# Designing a nanobody against a Lokiarchaeota Smr domain-containing protein

The target is an Smr domain-containing protein from Candidatus Lokiarchaeota archaeon: MSLLEINVHGHELWGAIDEVLSVLEECKINGDGEINIIHGYKHRQVLKNYFRSNKFLVEMAREGFRLKMKDISDPAISSFVLLLL

The starting binder is a nanobody, numbered sequentially along its chain: QVQLVESGGGLVQPGGSLRLSCAASGSSFSSLRMGWYRQAPGKQRELVAHIYRGGLADYADSVKGRFTISRDNAKNTVYLQMNSLKPEDTAVYYCNEVPYSGGLRRGTPPEYYDSWGQGTQVTVSS

The predicted pose of the binder on its target:
């Protein structure tokens, strides 16, 4: 199992979501994974607010990805474990 | 191997509405990402909206708030509800699958799609 980092800093929200979904599909194929989304927290914090929201978790579950958020101290990163189905 | 048939186009006045349908064949429709594209004469084909298998959707800025993509996996069908239509929405509309490789990130160009249907003409007369 490996930690995957996805750098979406500077992306618009939907571009960031697309990159995250692409990585989640790769994790599903390769088994369990840990995922860090590097989004930053400047520029009105749109990415941080979304990736730390319950909305994100619900939307990913609808797409077939059950995520559990991990505690992390870096305000520019959101961290998750992809749970087995 | 997916066969796609677009329908629902027509002539409409500005401010009007149309609902496009895309009937898909094939056994894997429910696992595909699907999108609507449009092409006006003399312009490049552009992605208008796409929808992931679970219903998460994204839109081009030019149509956001006016167009809604949806899917019915039981009917192998993708829809595009178009409201508040403008003359600049005039185009032939096409549906197609969107590759899993994350086209936005990996730079998947439109020419990697296997084939396009005939499309459906939308004309917004001013």
């Amino acid at each position: 199992m490996s930690l995957l980092e996805i750098n979406v800093h500077g992306h618009e929200l939907w571009g960031a979501i697309d990159e995250v979904l692409s990585v989640l599909e790769e994790c599903k194929i390769n088994g369990d994974g840990e995922i860090n989304i590097i989004h930053g927290y400047k520029h009105r914090q749109v990415l941080k607010n979304y990736f730390r929201s319950n909305k994100f978790l619900v939307e990913m579950a609808r797409e077939g990805f059950r995520l559990k958020m991990k505690d992390i101290s870096d305000p520019a990163i959101s961290s998750f474990v992809l749970l087995l189905l | 191997q997916v066969q796609l048939v677009e329908s629902g186009g027509g002539l409409v006045q500005p401010g009007g509405s149309l609902r496009l349908s895309c009937a898909a064949s094939g056994s894997s429709f429910s696992s595909l990402r699907m999108g609507w594209y449009r092409q006006a004469p003399g312009k490049q084909r552009e992605l208008v909206a796409h929808i992931y298998r679970g219903g998460l959707a994204d839109y081009a800025d030019s149509v956001k708030g006016r167009f809604t993509i949806s899917r019915d996996n039981a009917k192998n069908t993708v829809y595009l509800q178009m409201n508040s239509l403008k003359p600049e929405d005039t185009a032939v509309y096409y549906c197609n699958e969107v590759p899993y490789s994350g086209g936005l990130r990996r730079g998947t160009p439109p020419e990697y799609y296997d084939s396009w249907g005939q499309g459906t003409q939308v004309t917004v007369s001013s």

All structures and binding outcomes here are computed predictions, not assay results.

## 1. D58L

Is D58L, in the binder's CDR2, a predicted gain or loss for binding? Seemingly neither. Aspartate packs against target W14, and leucine adds target I17. The pose shifts, bringing binder L47 and H50 onto W14 while binder L56 leaves it. Contacts are rearranged to no clear benefit, so the starting design remains the parent, the best so far.

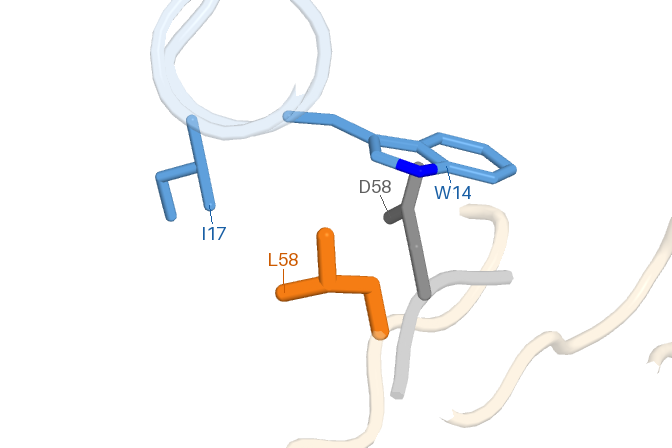
D58L beside target W14 and I17, with the old side chain gray, the new one orange and target residues blue. Only one of the repeated predictions is pictured each time, with dashes for its possible hydrogen bonds; the text goes by what most predictions agree on, which may be fewer bonds.

## 2. R105G

What does R105G, in CDR3, do to predicted affinity? It leaves it about the same. Neither residue makes steady contact with the target, which may explain why losing a long, charged side chain matters so little. The parent stays.

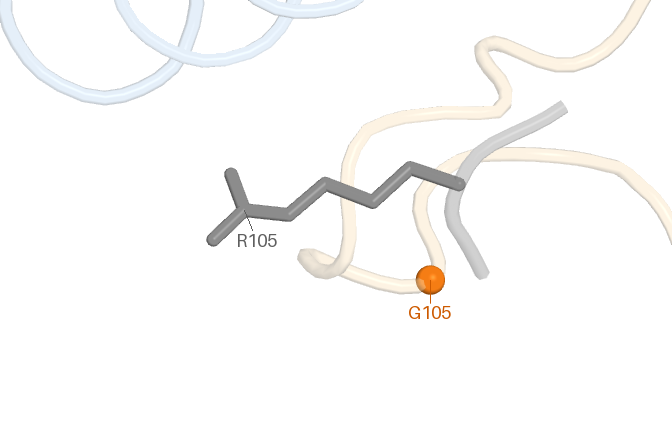
R105G, with the old binder laid onto the new pose and no target residue close enough to draw.

## 3. G54Y

What is the expected outcome of G54Y, in CDR2? Probably diminished binding. The glycine backbone hydrogen-bonds to target E63, whereas the variant cannot be placed with confidence. A bulky ring may crowd this close approach. Glycine stays.

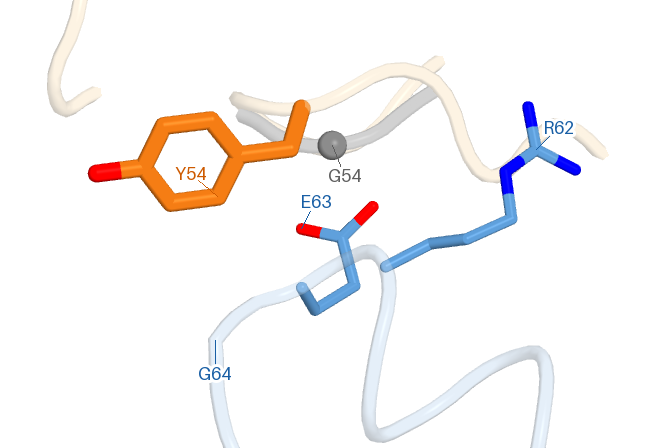
G54Y with target R62, E63 and G64.

## 4. L56S

Does L56S, in CDR2, make the modelled association less stable? Yes, it does. Leucine rests against target W14, E59 and E63, and its backbone hydrogen-bonds to E63. Serine yields no reliable pose, plausibly because it cannot supply that nonpolar packing. The edit is dropped.

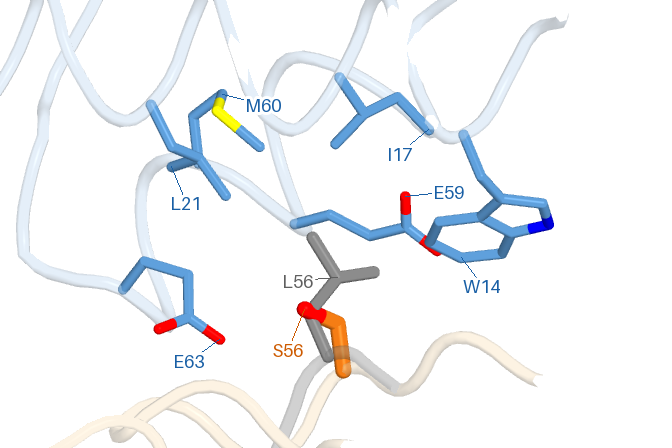
L56S laid onto the parent's pose, with target W14, I17, L21, E59, M60 and E63.

## 5. D58H and G102S

Are D58H in CDR2 and G102S in CDR3 together a predicted gain or loss? Seemingly a gain. Histidine packs on target W14, as aspartate does. G102 only grazes target S22, while serine hydrogen-bonds to it and packs against target E19. Binder Y100 also moves from target E25 to D18. Neither edit is tested alone, so neither can take the credit. Both enter the new parent.

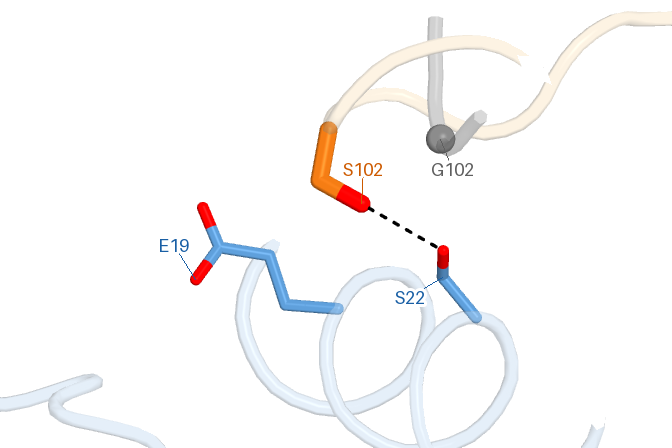
G102S with target E19 and S22, the old binder laid onto the new pose.

## 6. G55D

What does G55D, in CDR2, do to predicted affinity? Very little. The backbone hydrogen bond to target E63 survives, and aspartate adds a salt bridge to target R62. However, it also sits near the like charge of E63, and binder Y52 loses its packing there. These effects may cancel, and the parent keeps glycine.

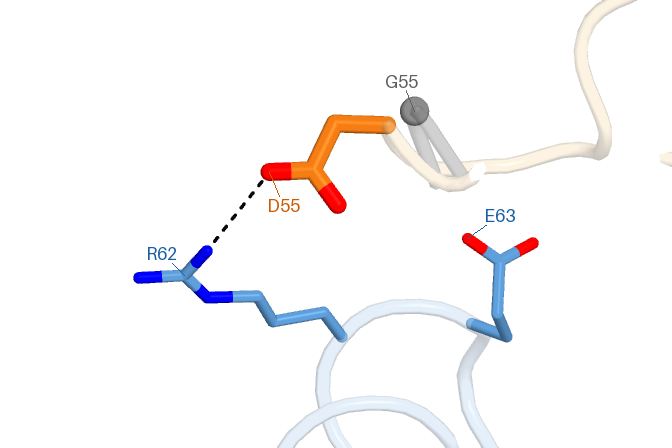
G55D with target R62 and E63.

## 7. Y112R

What is the expected outcome of Y112R, in CDR3? Probably unchanged binding. Neither tyrosine nor arginine holds a contact with the target in this pose, so the added charge has no steady partner there. The edit is not kept.

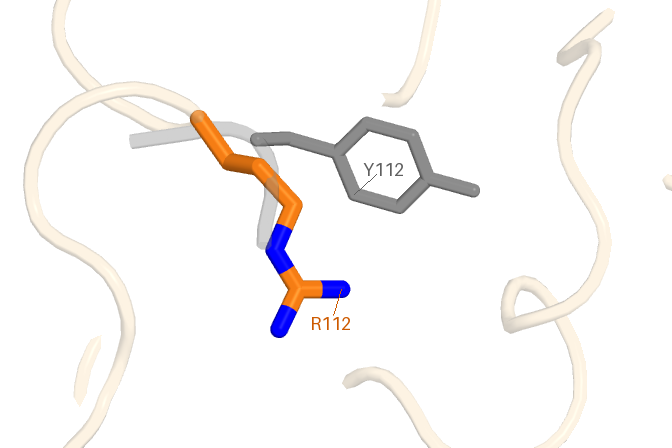
Y112R, with no target residue close enough to draw.

## 8. Y52W

Does Y52W, in CDR2, make the modelled association less stable? Yes, stability falls. Tyrosine hydrogen-bonds to target D18 and packs on target L21 and E63. Tryptophan packs on all three but loses the hydrogen bond, a likely cost. Binder Y100 also trades target D18 and L21 for E25. Tyrosine stays.

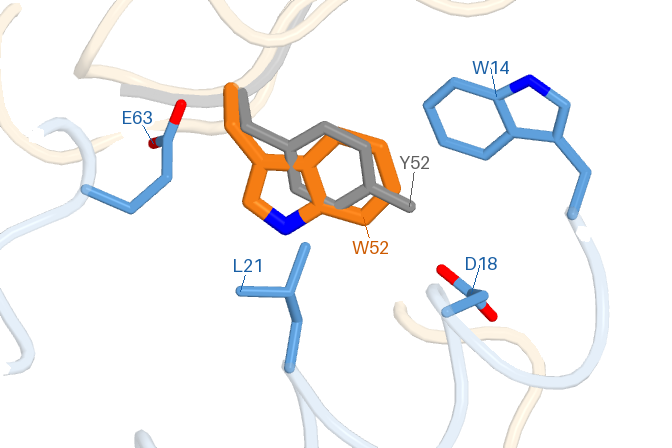
Y52W with target W14, D18, L21 and E63.

## 9. G54P

Is G54P a predicted gain or loss? Seemingly a large loss. Glycine's backbone bonds to target E63, but the proline variant has no dependable pose. Proline restricts the backbone and lacks an amide hydrogen. With tyrosine also unfavorable, the turn may need glycine's small size and flexibility. The parent stays.

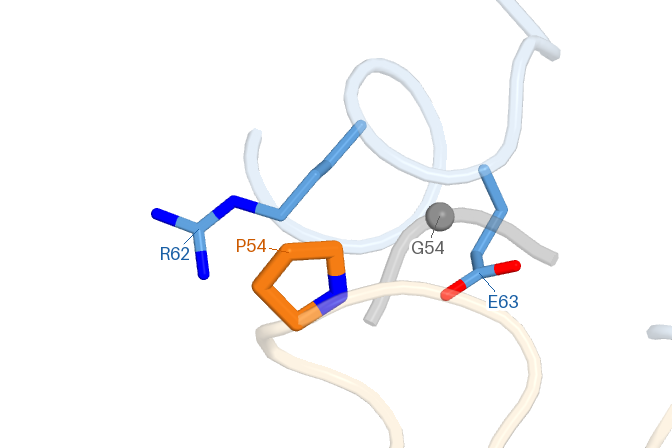
G54P laid onto the parent's pose, with target R62 and E63.

## 10. L56N

What does L56N do to predicted affinity? It reduces it sharply. Leucine packs on target W14, E59 and E63, while asparagine leaves the pose uncertain. Asparagine is close to leucine in size but polar, like serine, suggesting that nonpolar character matters here. Leucine is retained.

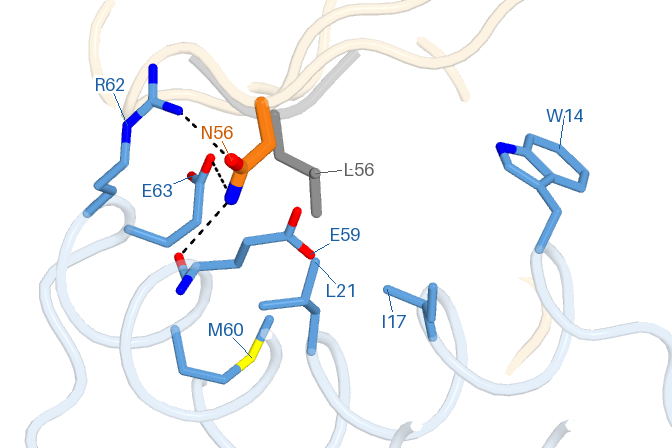
L56N with target W14, I17, L21, E59, M60, R62 and E63.

## 11. P99Y

What is the expected outcome of P99Y, in CDR3? Probably improved binding. Neither residue steadily touches the target, so the effect appears indirect, perhaps through loop shape. The pose shifts: binder L32 gains packing on target D18, and binder Y52 exchanges target E63 for W14 and I17. Binder R53 loses a hydrogen bond to the E63 backbone but escapes the like charge of target K28. This variant becomes the parent.

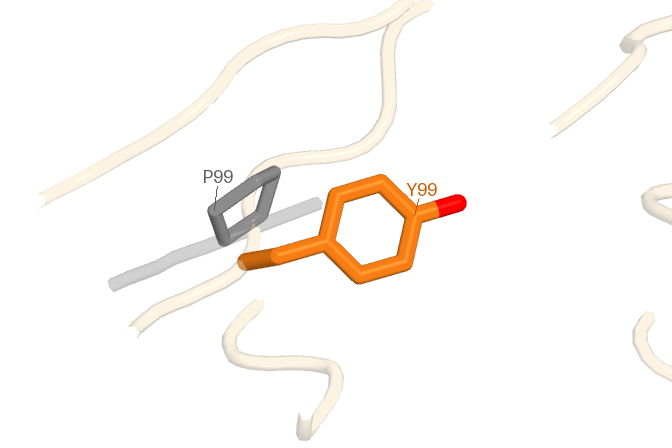
P99Y, with no target residue close enough to draw.

## 12. P110T

Does P110T, in CDR3, make the modelled association less stable? Yes, much less. Proline only brushes target E19 and S22, and threonine has no steady contact. The pose shifts, separating binder L32 from target D18 and breaking a hydrogen bond from binder Y112 to S22. Proline's rigidity may hold the loop in place, and it stays.

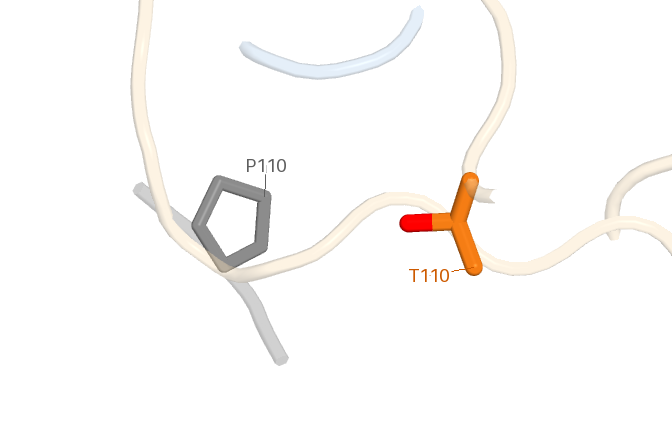
P110T, with the old binder laid onto the new pose and no target residue close enough to draw.

## 13. Y52F

Is Y52F a predicted gain or loss? Seemingly a large loss. Tyrosine now packs on target W14, I17, D18 and L21 and hydrogen-bonds to D18. Phenylalanine lacks only the hydroxyl, yet gives no trustworthy pose. Together with the tryptophan result, this points to the importance of that hydrogen bond. The parent stays.

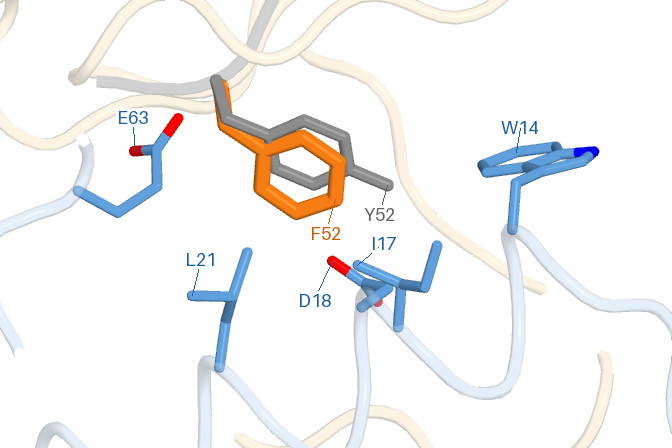
Y52F with target W14, I17, D18, L21 and E63.

## 14. S101A

What does S101A, in CDR3, do to predicted affinity? It leaves it essentially alone. Neither residue makes a lasting target contact, so this hydroxyl seems dispensable. The edit is not carried forward.

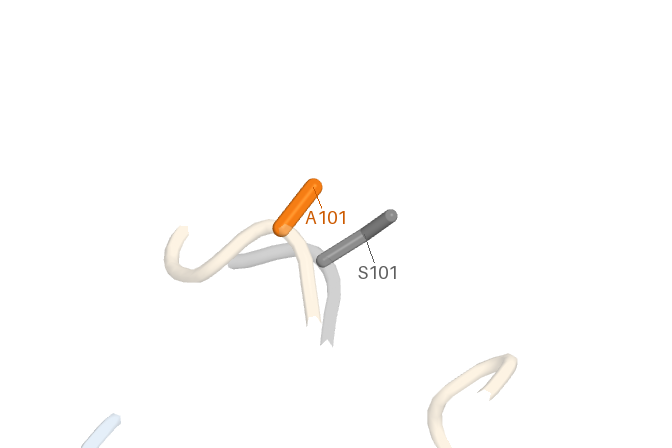
S101A, with no target residue close enough to draw.

## 15. G103D

What is the expected outcome of G103D, in CDR3? Probably greatly diminished binding. Glycine's backbone hydrogen-bonds to target E26, while aspartate bonds to target S22 in a shifted pose. Binder R105 gains a salt bridge to target E19 and binder Y52 regains target E63, but binder L32, Y52 and Y100 lose packing on target D18, I17 and S22, respectively. This acidic surface may repel aspartate, or the loop may need glycine, which stays.

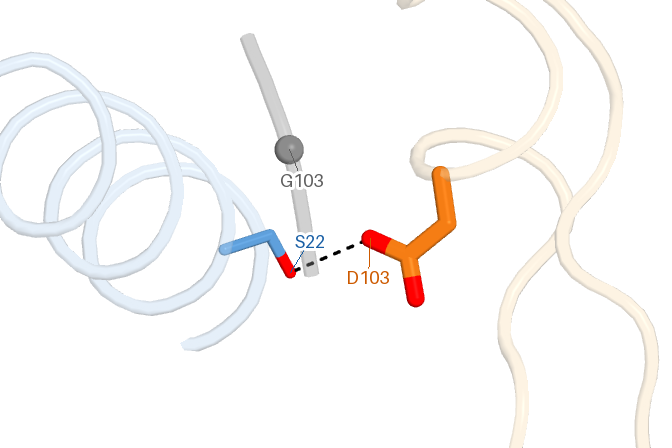
G103D with target S22, the old binder laid onto the new pose.

## 16. Y112R

Does Y112R make the modelled association less stable in the current parent? No, it becomes more stable. Tyrosine here hydrogen-bonds to target S22 and the backbone of target D18, and arginine replaces these bonds with a salt bridge to target E19. Binder L32 gains packing on target L21, and binder P110 on target E26. This edit was neutral before P99Y, so the shifted pose has probably brought a charged partner within reach. The edit is kept.

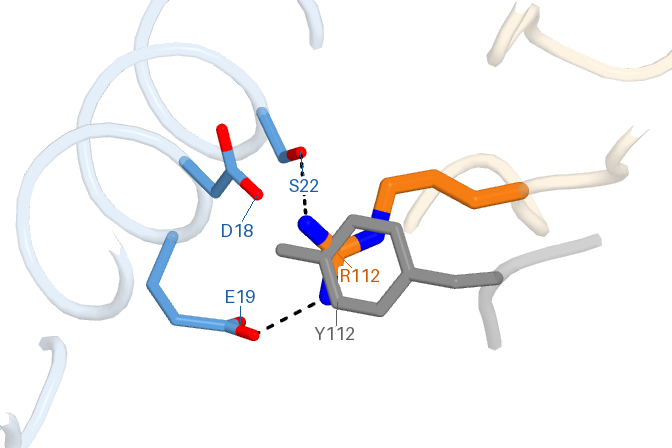
Y112R with target D18, E19 and S22.

## What this target wants from a binder

The best design carries D58H, G102S, P99Y and Y112R. It is predicted to bind far better than the start, with moderate confidence in its interface: QVQLVESGGGLVQPGGSLRLSCAASGSSFSSLRMGWYRQAPGKQRELVAHIYRGGLAHYADSVKGRFTISRDNAKNTVYLQMNSLKPEDTAVYYCNEVYYSSGLRRGTPPERYDSWGQGTQVTVSS

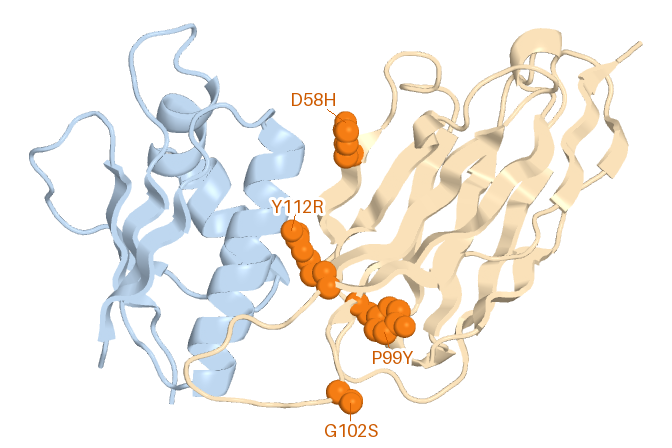
The final complex, with the target pale blue, the binder pale orange and side chains that differ from the start as orange spheres.

The predictions favor a binder that covers the target's helical patch at W14, I17 and L21 and pairs with the surrounding acids. Binder Y52 needs both its ring and its hydroxyl for target D18. Position 56 favors nonpolar leucine, with H58 joining it on target W14, and the backbone of binder residues 54 to 56 holds target E63. Binder R33, R53 and R112 form salt bridges to target D18, E25 and E19, respectively, though only position 112 is tested among these.

In CDR3, the predictions favor tyrosine over proline at 99 and proline over threonine at 110, probably for loop shape. They argue against replacing binder Y52 with other aromatics, polar residues at 56, bulk or rigidity at 54, and aspartate at 103. Added contacts alone promise little, and a neutral edit can be worth revisiting once the pose changes.